# Side-chain replacements in a nanobody against a nuclear transport factor 2 family protein

The target is a nuclear transport factor 2 family protein from Bacteroidota, possibly a single domain of it.

Target sequence: MKPTQLVFNFQLIEDKLNDAYVNNDCEKLEELLSNGWSIVEPSFGIISKTDFLKLMKEGKLVHSKMRKEVLQVKNFENIVIVISKGKNIGEYLNVPFDIEVWVTNIFRIENSRWVCILTQEAPIPCVVA

Starting nanobody, numbered sequentially along the chain: QVQLVESGGGLVQTGGSLRLSCAASGRTFSISIMGWFRQAPGKEREFVSSIKLSDGSTFYANSVKGRFTISRDNAKNTVYLQMNSLKAEDTAVYYCAASRYGYLVMNVLGGNNYWGQGTQVTVSS

All structures and effects described here come from computation, and none is an experimental measurement.

## S54M/L104E

The starting nanobody is the first baseline. Its S54, in CDR2, grazes target C126, V127 and V128, while L104, in CDR3, brushes target V95. Once S54M/L104E is made, the binder is predicted to grip the target far more loosely than the baseline does.

The variant cannot be placed reliably, so its contacts are unknown. Methionine may crowd the target loop, or glutamate may put a charge beside a nonpolar valine. Neither replacement is kept.

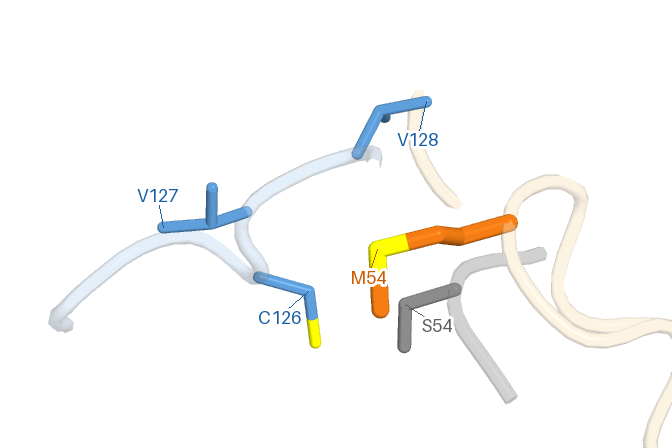
S54M beside target C126, V127 and V128, with the old side chain gray, the new one orange and target residues blue. Dashes in these pictures mark polar contacts in a single prediction; the description keeps to bonds found in a majority of the models.

## V105L/G111I

In CDR3, V105 rests against target F44, and G111 lies at the fringe of target S43. Given V105L/G111I, the model would expect greatly diminished binding.

No dependable binding geometry emerges. Both replacements add bulk, and the β-branched isoleucine also restricts a backbone that glycine leaves flexible, so either could distort the loop. The baseline stands.

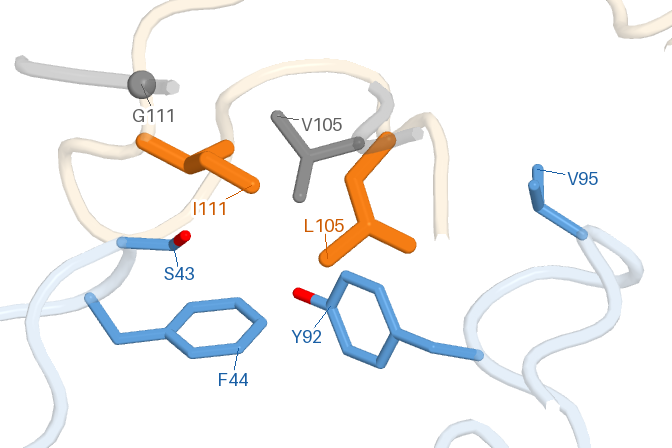
V105L and G111I with target S43, F44, Y92 and V95.

## F59R/G111A

The ring of F59, in CDR2, lies against target P96 and D98, while binder G111 only skims target S43. Within the binder, the F59R/G111A change sharply decreases predicted affinity.

R59 still meets target P96 and forms a salt bridge with D98, whereas A111 makes no lasting contact. The ion pair may be poor compensation for a flat aromatic surface, or the loop may need its glycine. Both replacements are dropped.

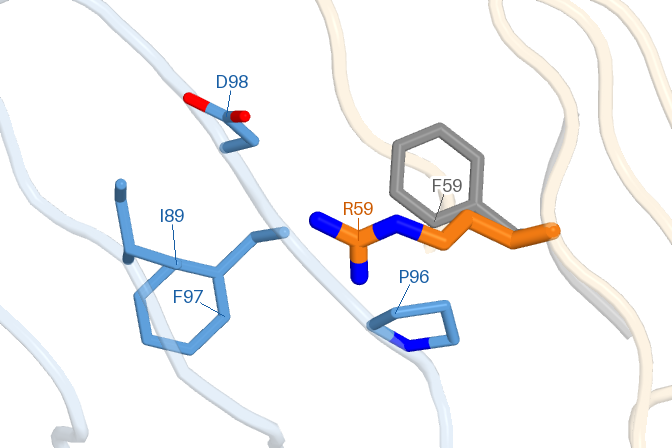
F59R with target I89, P96, F97 and D98.

## S54T/L104F

Binder S54 has only slight contact with target C126 to V128, as does binder L104 with target V95. With S54T/L104F in place, the modelled grip is much looser than the baseline's.

Locally the fit looks closer: T54 presses against target C126 and V128, and F104 against V95. Elsewhere, however, binder V105 shifts from target F44 to S43, M106 trades target L93 for Y92, N107 reaches target F44, and F59 loses target D98. The added bulk seems to displace existing contacts, and the variant is set aside.

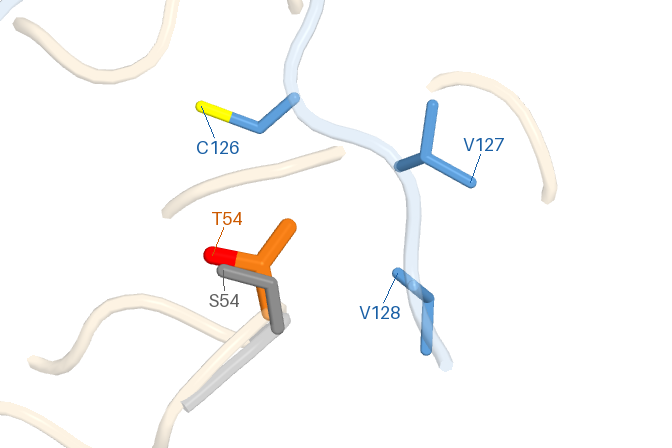
S54T beside target C126, V127 and V128.

## Y101A/Y103D

In CDR3, Y101 contacts target P42 and P123. Binder Y103 hydrogen-bonds to target E41 and S43 and nestles against S43, F97, I99 and P123. Given Y101A/Y103D, binding is expected to be severely diminished.

The model finds no convincing complex. Removing both rings probably strips away much of the contact surface, and aspartate would bring a negative charge near target E41. The tyrosines stay.

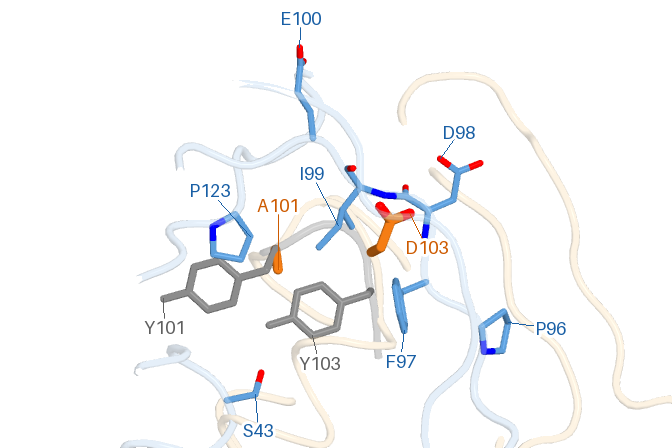
Y103D and Y101A, with the variant laid onto the earlier design's pose, near target S43, P96 to E100, and P123.

## R100Y/L104Y

Both CDR3 residues are peripheral, R100 grazing target P125 and L104 target V95. The R100Y/L104Y change greatly decreases the binder's computed affinity.

The variant's position on the target is uncertain, and the sparse original contacts do not explain the loss. These residues may help shape CDR3 itself. The baseline is unchanged.

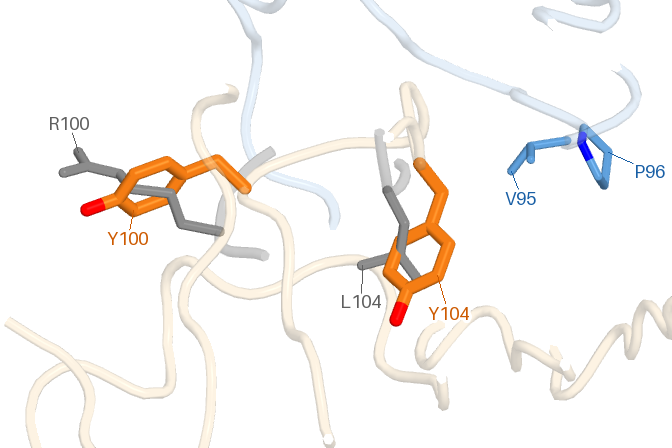
L104Y and R100Y with target V95 and P96.

## F59P/Y103W

Binder F59 covers target P96 and D98, while Y103 combines nonpolar contacts with hydrogen bonds to target E41 and S43. Once F59P/Y103W is made, the predicted hold on the target is far weaker.

No trustworthy arrangement is found. Proline removes a backbone NH and could disturb the strand at position 59, while tryptophan is larger than tyrosine and lacks its hydroxyl. Neither is retained.

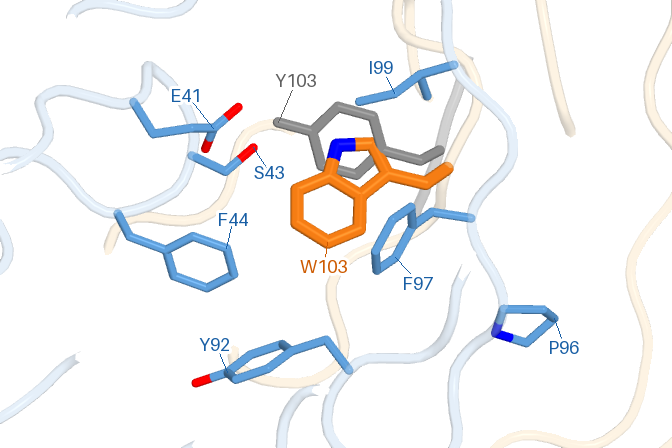
Y103W with target E41, S43, F44, Y92, P96, F97 and I99.

## L53W/V105S

L53, in CDR2, just reaches target V128, and binder V105 leans on target F44. Given L53W/V105S, the model would expect heavily reduced binding.

Here too the placement is unresolved. Serine offers little nonpolar surface to a phenyl ring, and tryptophan may be too large for position 53. The baseline carries on without them.

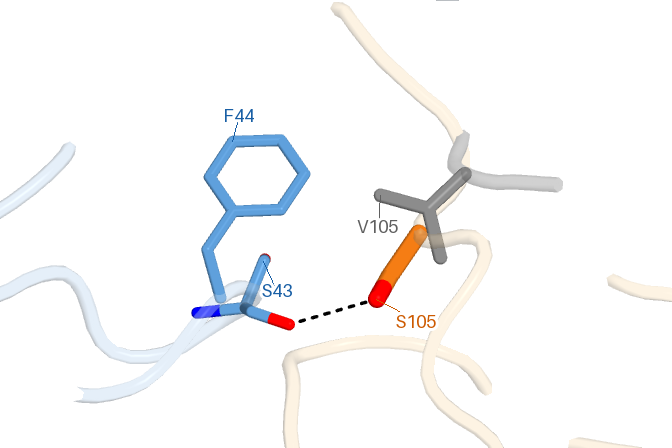
V105S beside target S43 and F44.

## Y103F/L104R

The hydroxyl of binder Y103 is suited to its hydrogen bonds with target E41 and S43, and the adjacent L104 brushes target V95. Y103F/L104R lowers predicted affinity by a wide margin.

The complex is too uncertain to assign contacts. Phenylalanine keeps the ring without the hydroxyl, which suggests that the polar group matters, but a charge at position 104 could equally be responsible. Both replacements are discarded.

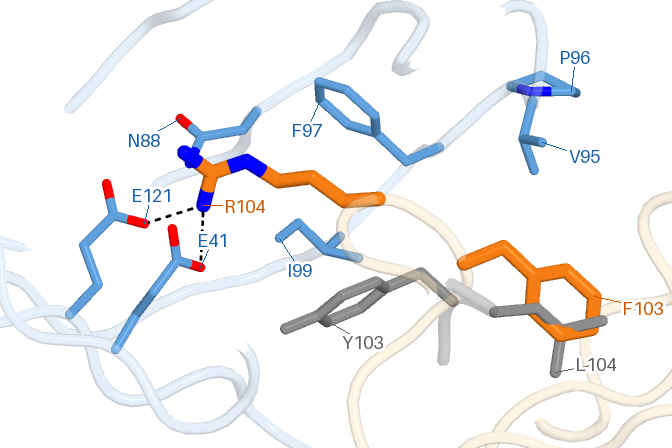
Y103F and L104R with target E41, N88, V95, P96, F97, I99 and E121.

## L53M/M106I

Binder L53 skims target V128, while M106, in CDR3, lies against target L93 and V95. Once L53M/M106I is made, the binder is predicted to grip more tightly than the baseline does.

M53 remains marginal to target V128, and I106 keeps L93 but loses V95, so the contacts do not account for the gain. The less flexible isoleucine may settle against the hydrophobic patch at a lower entropic cost. This variant becomes the baseline.

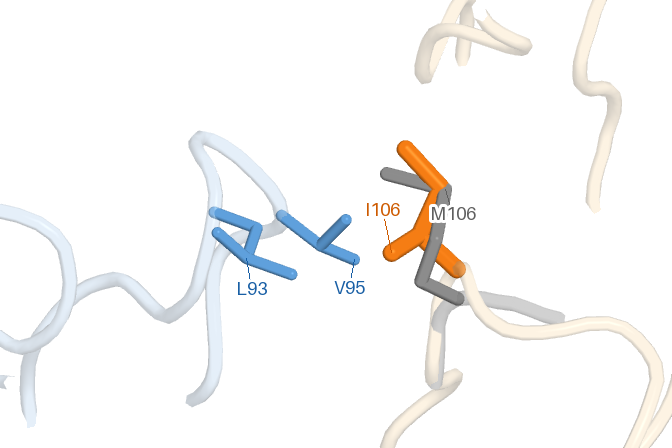
M106I beside target L93 and V95.

## I106M/G111D

Binder I106 contacts target L93, and G111 lies at the edge of target S43. Given I106M/G111D, the model would expect markedly diminished binding.

M106 regains target V95 alongside L93, while D111 finds no steady partner. Since the starting design accommodates methionine, suspicion falls on the loss of glycine, though the effects are not separated. The baseline keeps I106 and G111.

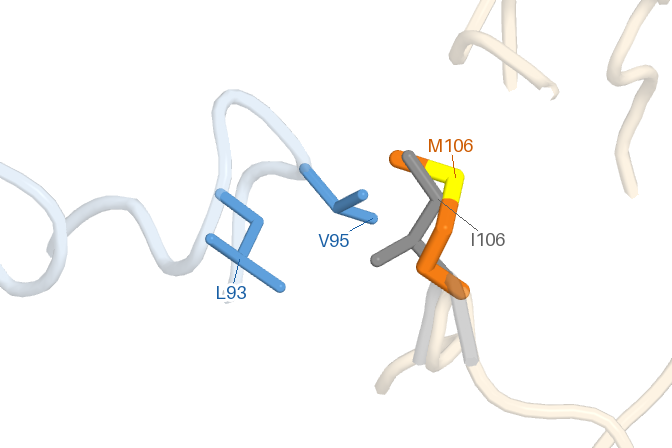
I106M beside target L93 and V95.

## L104P/N107D

In CDR3, L104 lightly touches target V95, and N107 grazes target Y92 and L93. Within the binder, L104P/N107D causes a large fall in computed affinity.

The model cannot settle on a complex. Proline may bend the backbone next to binder Y103, and aspartate adds charge beside a largely nonpolar surface. Neither goes forward.

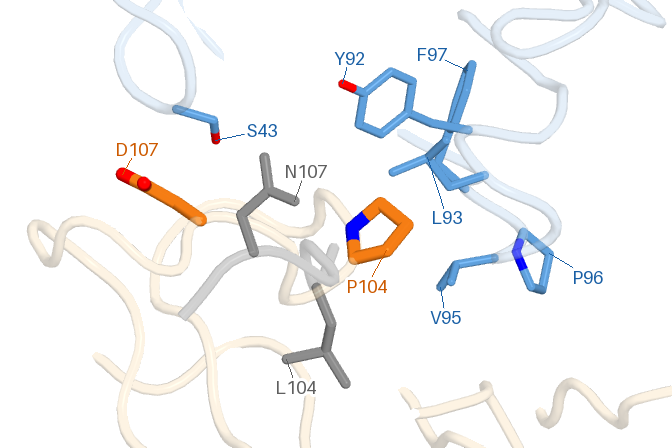
L104P and N107D with target S43, Y92, L93, V95, P96 and F97.

## F59N/G111L

Binder F59 spans target P96 and D98, and G111 has only glancing contact with target S43. Once F59N/G111L is made, the modelled grip is looser than the baseline's.

N59 retains target P96 but loses D98, and L111 makes no persistent contact. Leucine here accompanies a smaller loss than alanine did, so bulk at position 111 cannot alone explain these results. The missing ring and the missing glycine are both plausible causes, and the baseline stands.

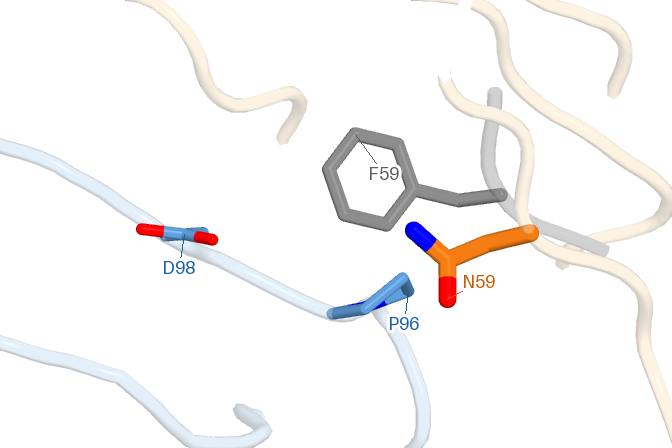
F59N beside target P96 and D98.

## G102P/N112S

In CDR3, G102 just brushes target I99, and N112 in the current baseline hydrogen-bonds to the backbone of target P42. Given G102P/N112S, the model would expect improved binding.

P102 fits against target I99, P123, I124 and C126, while S112 hydrogen-bonds to target S43. Binder S32 and S54 gain hydrogen bonds to the backbone of target C126, with S54 also pairing backbone to backbone, although Y103 loses contact with target F97. Proline plausibly fills a nonpolar gap and stiffens CDR3, but the credit belongs to the pair. Both enter the baseline.

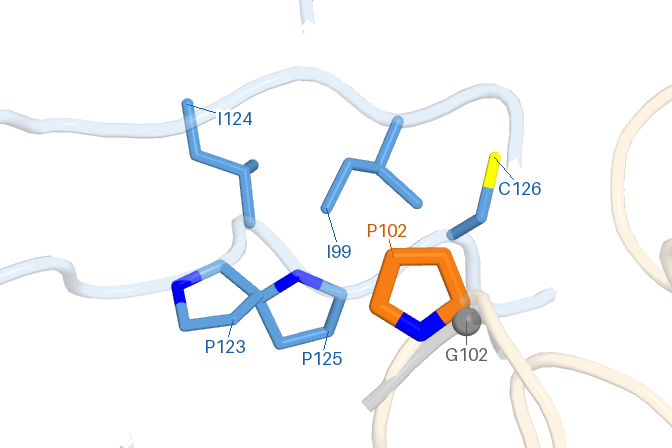
G102P with target I99, P123, I124, P125 and C126.

## S32Y/V105Y

S32, in CDR1, sits against target C126 and hydrogen-bonds to its backbone, while binder V105 meets target F44. The S32Y/V105Y change steeply decreases predicted affinity.

Y32 contacts target P125 and C126 without the hydrogen bond, and Y105 spreads over target S43, F44 and Y92. Binder S54 loses its hydrogen bonds to target C126, and P102 loses target I124. The large rings probably push that target loop out of register, so neither is kept.

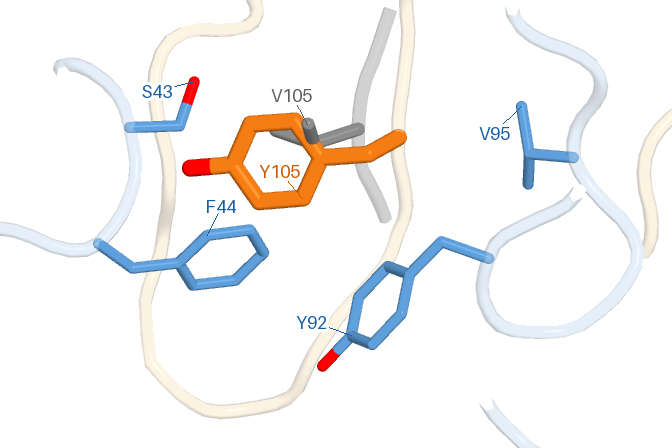
V105Y with target S43, F44, Y92 and V95.

## F59Y/G110S

Binder F59 lies across target P96 and D98, whereas G110, in CDR3, has no stable contact with the target. Once F59Y/G110S is made, the binder is predicted to hold on more tightly than the baseline does.

Y59 preserves both contacts and adds a hydrogen bond to target D98, while S110 still has no steady partner. Unlike arginine, proline or asparagine, tyrosine supplies a polar group while keeping the aromatic ring. That is the likelier source of the gain, though S110 may influence the loop. Both are retained.

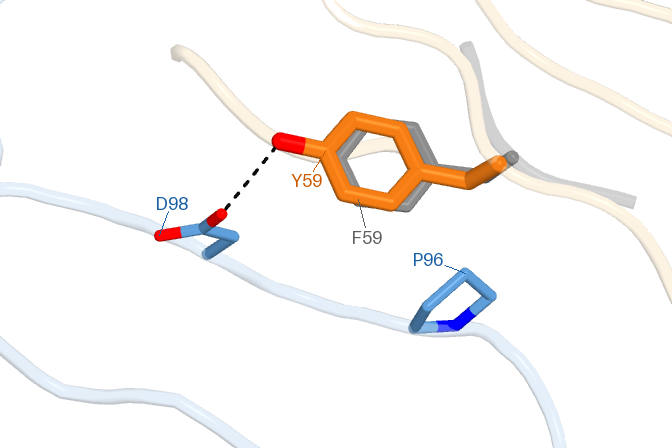
F59Y beside target P96 and D98.

## The resulting design

The best design carries L53M/F59Y/G102P/M106I/G110S/N112S. It is predicted to bind far better than the starting nanobody, and its interface is modelled with confidence.

Final sequence: QVQLVESGGGLVQTGGSLRLSCAASGRTFSISIMGWFRQAPGKEREFVSSIKMSDGSTYYANSVKGRFTISRDNAKNTVYLQMNSLKAEDTAVYYCAASRYPYLVINVLSGSNYWGQGTQVTVSS

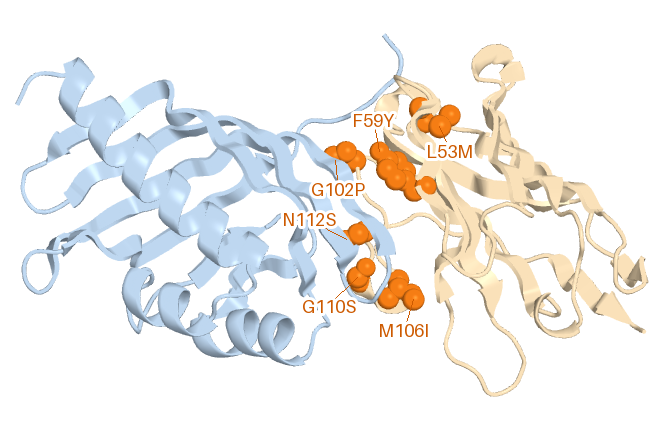
The whole final complex, with the target pale blue, the binder pale orange and side chains that differ from the start as orange spheres.

## What the target asks of a binder

The predictions favor a tyrosine at binder position 103, hydrogen-bonded to target E41 and S43 and set against F97, I99 and P123. Around it, binder Y101 covers target P42, P102 fills the space by target I99, P123, I124 and C126, and S112 bonds to target S43.

The target's nonpolar surface appears to suit compact aliphatic residues in CDR3, with binder V105 at target F44 and I106 at target L93 and V95. Framework F37 and F47 also cover target V95, and F47 extends to P96. Target P96 and D98 favor a ring bearing a hydrogen-bond donor, as in binder Y59, while K52 bonds to the backbone of target D98. The backbone of target C126 is best served by small polar side chains, the serines at binder positions 32 and 54.

The predictions disfavor added bulk at binder positions 32, 54 and 105, loss of the ring at 59, and replacement of Y103, L104 or G111, even though the last two scarcely reach the target. Because every variant pairs two replacements, these preferences remain inferences about individual positions.